# Reading a minibinder's interface with SigZ

A phenylalanine sits beside a glutamate on a helix of the target, offering an aromatic surface right next to a negative charge. The target is the RNA polymerase sigma factor SigZ from Clostridia, possibly a single domain of it, and the binder is a 66-residue minibinder with three helices.

Target sequence: MSASGEIASCLKTMIEHLPEKYKEAIMLTEFYELTQKELSERLGLSLSGAKSKVQRARGLLKEMLLGCCHLEFDRLGNIIEYSHKTKDCKFC

Starting binder sequence: MKKKEKEKKEIKKLKKELIKIIKKLAKMTPEKKEAAAIIAILLKLFPDSLFVVAFLLNFAKAVYNQ

Every complex described here is modelled, and every binding outcome is predicted from those models rather than measured. Each step makes one or more replacements in the incumbent, the best design so far, and is compared with it.

## Step 1: F46I

Q: Would F46I be a step backward for this binder?

A: Yes, predicted binding worsens sharply. The binder's F46, in the loop after helix 2, rests against target K62, L65, L66, L71 and I79. With isoleucine, the model finds no reliable placement for the binder. Isoleucine is also hydrophobic, but it probably cannot span this broad patch as the ring does. F46 stays.

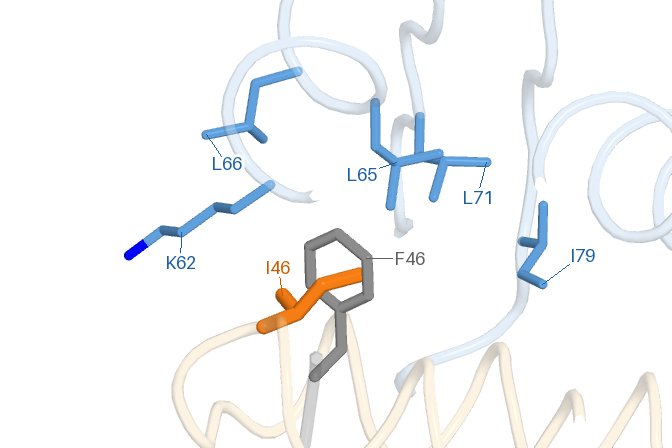
F46I beside target K62, L65, L66, L71 and I79, with the old side chain gray, the new one orange and target residues blue. Only one of the repeated predictions is pictured each time, with dashes for its possible hydrogen bonds; the description keeps to bonds found in a majority of the models.

## Step 2: E34F

Q: Is E34F tolerated without loss of affinity?

A: No, predicted affinity falls. E34, on binder helix 2, lies against target K12 and forms a salt bridge with it. The variant's binding geometry is uncertain, but phenylalanine has no charge to offer the lysine, which plausibly accounts for the loss. The incumbent keeps E34.

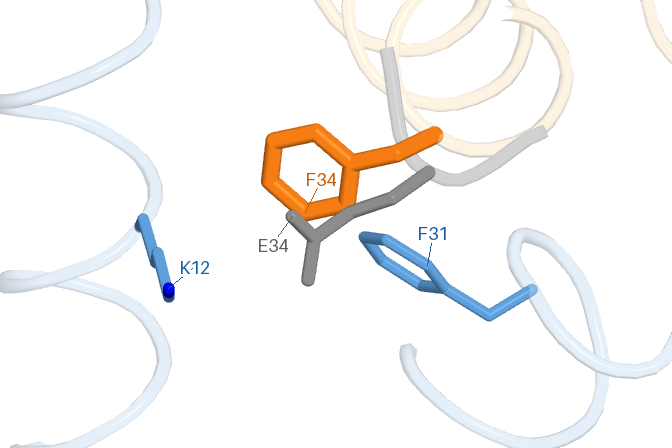
E34F with target K12 and F31.

## Step 3: E7N+K44Y+S49E

Q: How is the thermodynamic favourability of binding affected by E7N+K44Y+S49E?

A: It is predicted to go down steeply. In the incumbent, E7 on helix 1 hydrogen-bonds to target N78, and loop residue S49 to the backbone of target I79. K44 on helix 2 forms a salt bridge with target E30 while lying against the like-charged R58. The variant yields no convincing complex. Losing the salt bridge may matter, but the replacements cannot be judged separately, and none is kept.

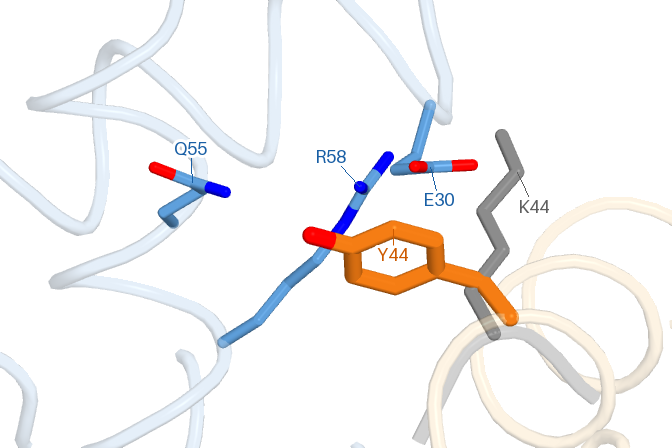
K44Y, laid onto the earlier design's pose, with target E30, Q55 and R58.

## Step 4: S49N

Q: Does binding to the target get worse or better with S49N?

A: Most likely neither, according to the prediction. The loop serine's hydrogen bond to the backbone of target I79 disappears, and asparagine finds no lasting partner. Binder E7 also loses its hydrogen bond to target N78, while binder F46 and F51 lose touch with target I79 and I80, respectively. These contacts seem to contribute little, a reminder that a visible hydrogen bond can be dispensable. The incumbent stands.

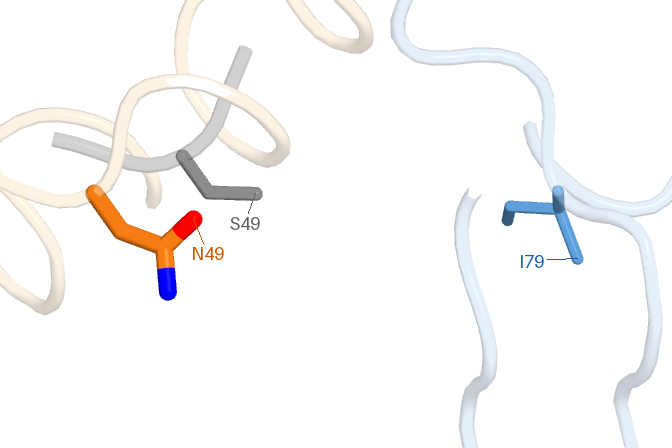
S49N next to target I79.

## Step 5: A26R

Q: Does A26R disrupt the binder's association with the target?

A: No, predicted association is strongly promoted. A26, on binder helix 1, only grazes target E33. Arginine reaches much farther, lying against E33, forming salt bridges with target E30 and E33, and hydrogen-bonding to the E30 backbone. A long, positive side chain appears well matched to this acidic patch. The variant becomes the incumbent.

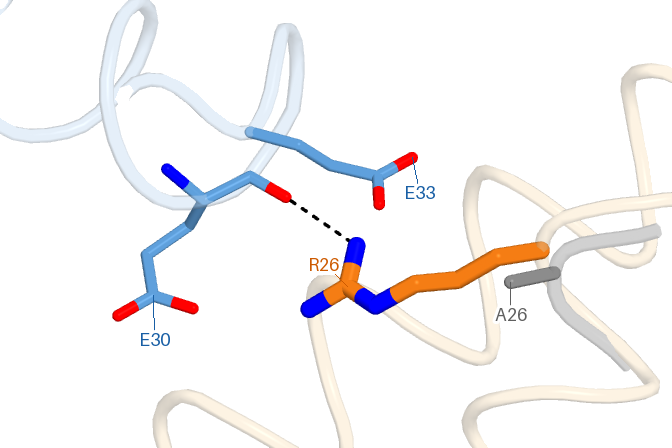
A26R with target E30 and E33.

## Step 6: R26N+L45D+V52L

Q: Would R26N+L45D+V52L set this binder back?

A: Yes, modelled binding becomes far worse, and no dependable arrangement emerges. Asparagine lacks the charge that binder R26 presents to target E30 and E33. Loop residue L45 nestles against target R58, L61 and K62, and V52 on helix 3 touches target I79. Aspartate might seem suited to the basic residues, but leucine probably uses their hydrocarbon stems, where burying a charge is costly. Any of the replacements could be responsible, and all are dropped.

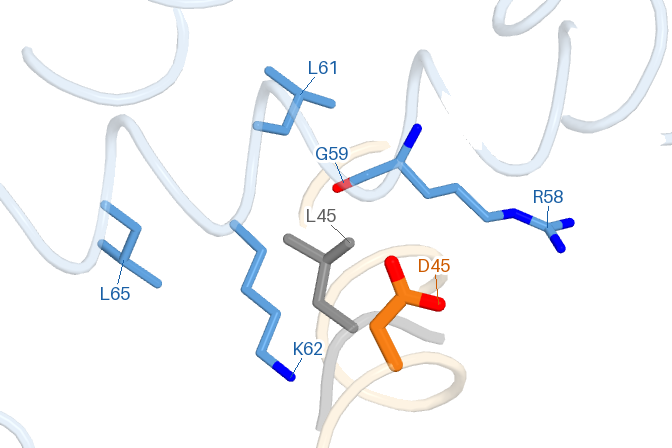
L45D among target R58, G59, L61, K62 and L65.

## Step 7: I41Y

Q: Can the binder take I41Y without losing affinity?

A: No, the computed loss is large. I41, on binder helix 2, fits against target L11, E30 and F31, the last being the phenylalanine introduced at the outset. The tyrosine variant cannot be placed with confidence. Its long ring and polar hydroxyl may be more than this space can accommodate. I41 remains.

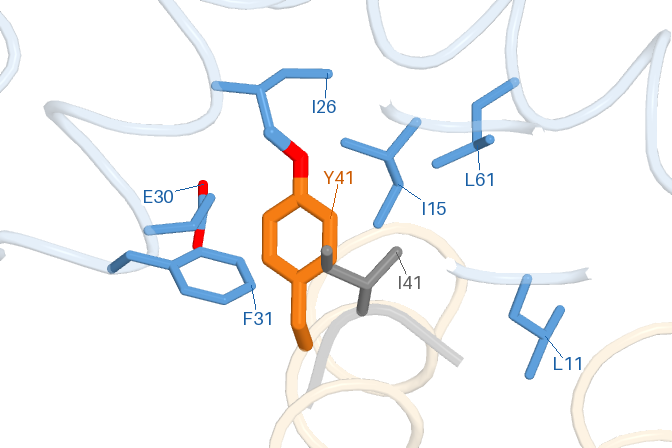
I41Y with target L11, I15, I26, E30, F31 and L61.

## Step 8: A37K

Q: What does A37K do to the thermodynamic favourability of binding?

A: It goes down markedly in the prediction. Binder A37 sits a helical turn from I41, with its methyl group against target F31. With lysine, the model settles on no clear complex. A long, charged chain probably crowds this close, nonpolar contact. A37 is retained.

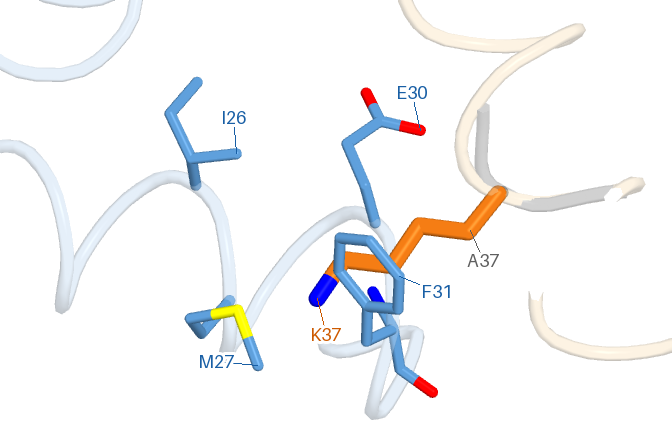
A37K, laid onto the earlier design's pose, with target I26, M27, E30 and F31.

## Step 9: I41M

Q: Can you tell whether binding gets worse or better with I41M?

A: Much worse, the model predicts. Methionine keeps this helix 2 position hydrophobic, yet the fit against target L11, E30 and F31 gives way to an uncertain binding mode. Shape apparently matters as well as hydrophobicity: isoleucine is compact and branched, whereas methionine is longer and more flexible. The incumbent is unchanged.

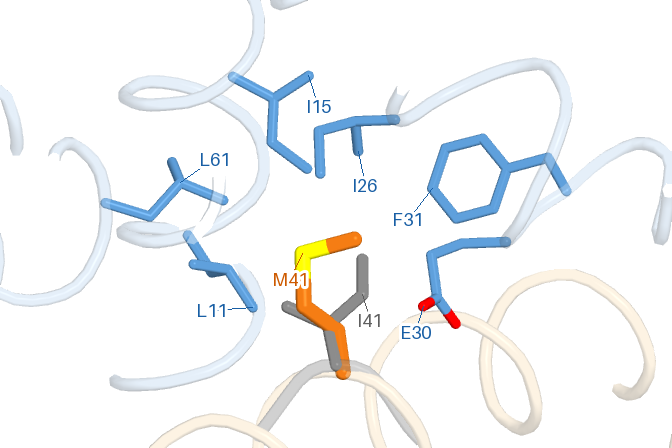
I41M with target L11, I15, I26, E30, F31 and L61.

## Step 10: I41T

Q: Does I41T disrupt association with the target?

A: Yes, predicted association weakens. Threonine still touches target L11 but gives up E30 and F31, while binder I38 picks up a contact with F31. Threonine branches like isoleucine, which may explain why it fares less badly than tyrosine or methionine. Being smaller and more polar, it probably fills the space incompletely. I41 stays.

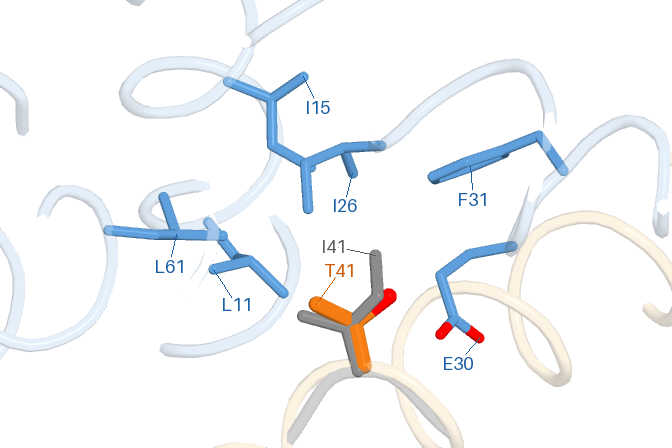
I41T with target L11, I15, I26, E30, F31 and L61.

## Step 11: F51E

Q: Would F51E be a step backward for this binder?

A: No, it is a predicted step forward. In the incumbent, F51 on helix 3 leans on target I79 and Y82, whereas glutamate lies against target F73. Nearby, binder F55 gains target F73, G77 and I79 while leaving A3, and binder F46 loses target I79.

The glutamate forms no salt bridge with the target, so the benefit may come from the new seating of F55. A replacement can act through its neighbours. F51E joins A26R in the incumbent.

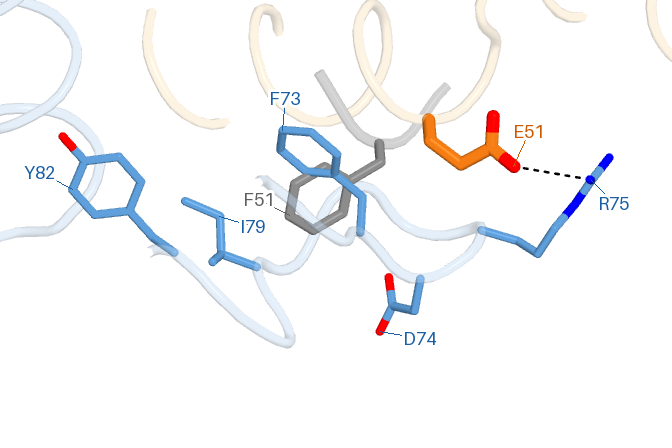
F51E with target F73, D74, R75, I79 and Y82.

## Step 12: A37L+A54W+F55Y

Q: Is A37L+A54W+F55Y tolerated without loss of affinity?

A: No, expected affinity drops greatly. On binder helix 2, L37 touches target E30 as well as F31. On helix 3, W54 rests on target L76, where alanine only brushed the loop. Binder Y55 hydrogen-bonds to target S4 and keeps F73, G77 and I79, but leaves I7.

Meanwhile, binder R26 loses its salt bridge to target E30, and binder I41 parts from target F31. The added bulk may buy new contacts at the expense of more useful ones, though no single replacement can be blamed. None is carried forward.

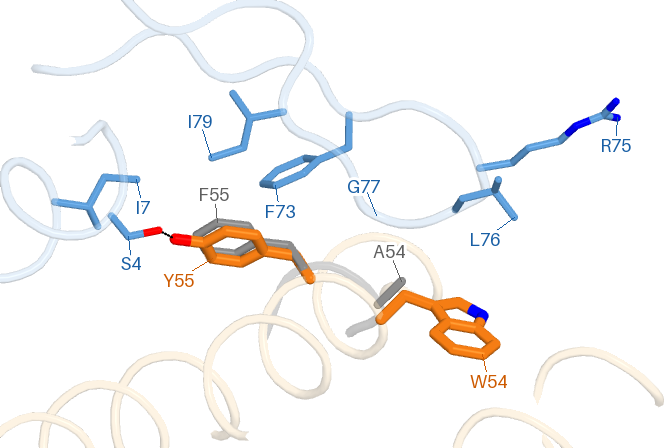
F55Y and A54W with target S4, I7, F73, R75, L76, G77 and I79.

## Step 13: N58W

Q: How does N58W affect the thermodynamic favourability of binding?

A: Computed favourability goes down a long way. N58, on binder helix 3, hydrogen-bonds to the backbone of target L76. The tryptophan variant has no trustworthy modelled position. A small amide can approach a loop backbone closely, and a bulky indole probably cannot reproduce that geometry. N58 is kept.

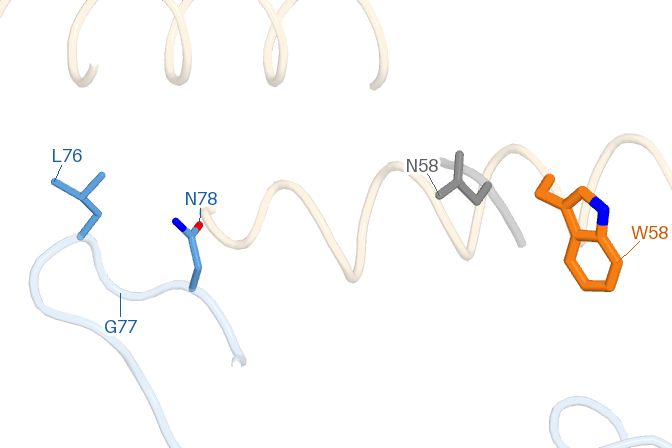
N58W beside target L76, G77 and N78.

## Step 14: E34K+I38M+L50Y

Q: Does binding get worse or better with E34K+I38M+L50Y?

A: Far worse, by prediction. On binder helix 2, E34 pairs with target K12, and I38 sits against target A8, L11 and K12. L50, on helix 3, only skims target R75. The variant's interface is unresolved. Placing lysine opposite K12 could turn attraction into repulsion, consistent with step 2, but the other replacements may also contribute. The incumbent holds.

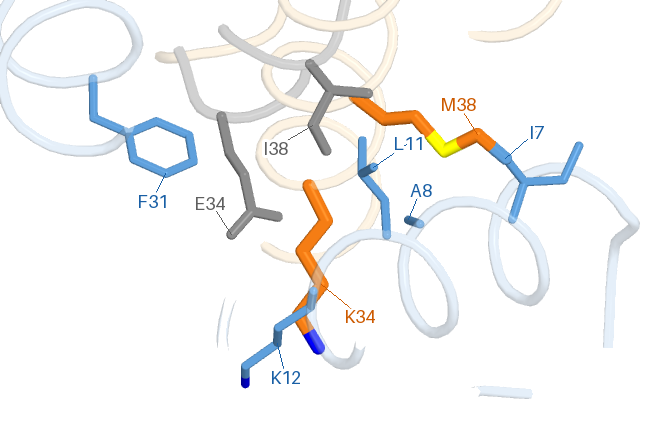
I38M and E34K with target I7, A8, L11, K12 and F31.

## Step 15: E51P

Q: Does E51P disrupt the binder's association with the target?

A: No, predicted association is essentially unaffected. Proline lies against target F73, as the glutamate does. Position 51 is near the start of binder helix 3, where proline is generally easier to accommodate than in mid-helix. The result suggests that the gain in step 11 does not require a negative charge. E51 stays in the incumbent.

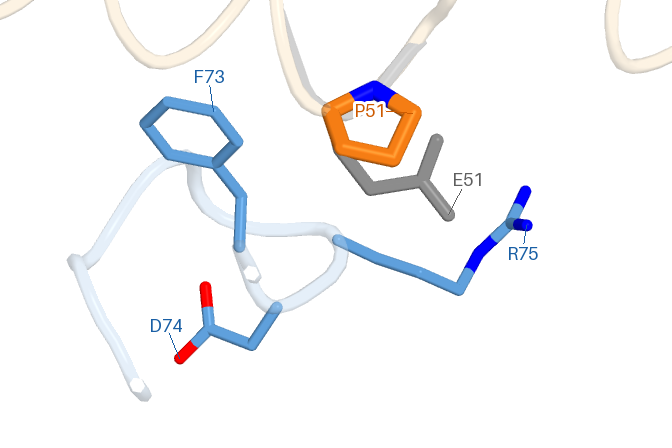
E51P with target F73, D74 and R75.

## Step 16: K2S+I38L+L45I

Q: Would K2S+I38L+L45I be a step backward?

A: No, predicted binding moves forward. Binder position 2 has no persistent target contact before or after. L38 on helix 2 keeps target A8, L11 and K12 and also reaches F31. In the loop, I45 still rests on target R58, L61 and K62, although the backbone hydrogen bond to K62 is lost, and binder F46 leaves target L65. Better coverage of F31 is a plausible explanation, but no variant tests I38L alone. All of these replacements are kept.

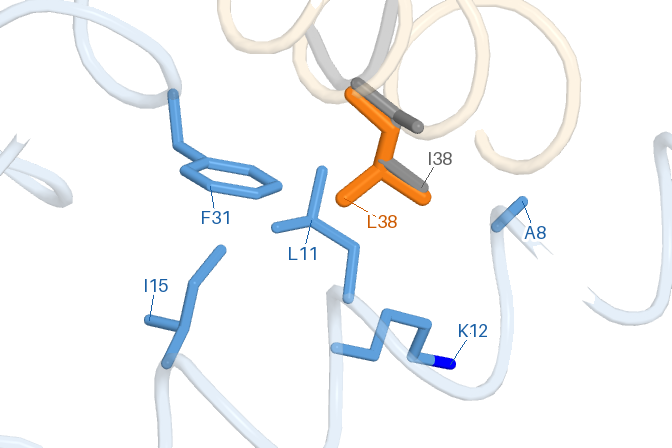
I38L with target A8, L11, K12, I15 and F31.

## What the predictions favour

The best design of the series carries K2S+A26R+I38L+L45I+F51E. Its predicted binding is far better than that of the start, and its interface is modelled with confidence.

Final binder sequence: MSKKEKEKKEIKKLKKELIKIIKKLRKMTPEKKEAAALIAILLKIFPDSLEVVAFLLNFAKAVYNQ

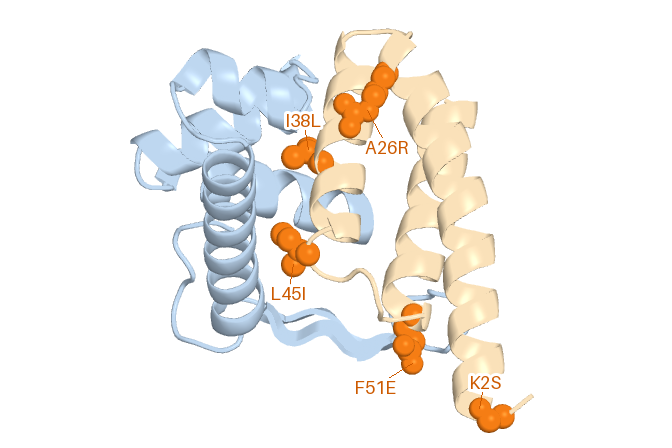
The final complex, with the target pale blue, the binder pale orange and side chains that differ from the start as orange spheres.

The predictions favour a closely fitted, nonpolar face on binder helix 2, where A37, L38, I41 and L42 cover the target surface around L11 and F31. Alanine is preferred at 37, and isoleucine beats every alternative tried at 41. In the following loop, the better designs carry leucine or isoleucine at 45 and phenylalanine at 46.

Around this core, the models favour complementary charges: binder R26 facing target E30 and E33, binder E34 facing target K12 and, though never tested alone, binder K44 facing target E30. On helix 3, they favour F55 seated against target I7, F73 and I79, with the small amide of N58 at the target's L76 backbone. Binder F59 covers target S4 and A8 but is untested. Position 51 does better with glutamate or proline than with phenylalanine.

The predictions argue against lysine at 37, a larger or more polar side chain at 41, tryptophan at 58, and giving up the charge at 34 or the ring at 46. They also discourage enlarging several interface residues at once, even when that creates new contacts.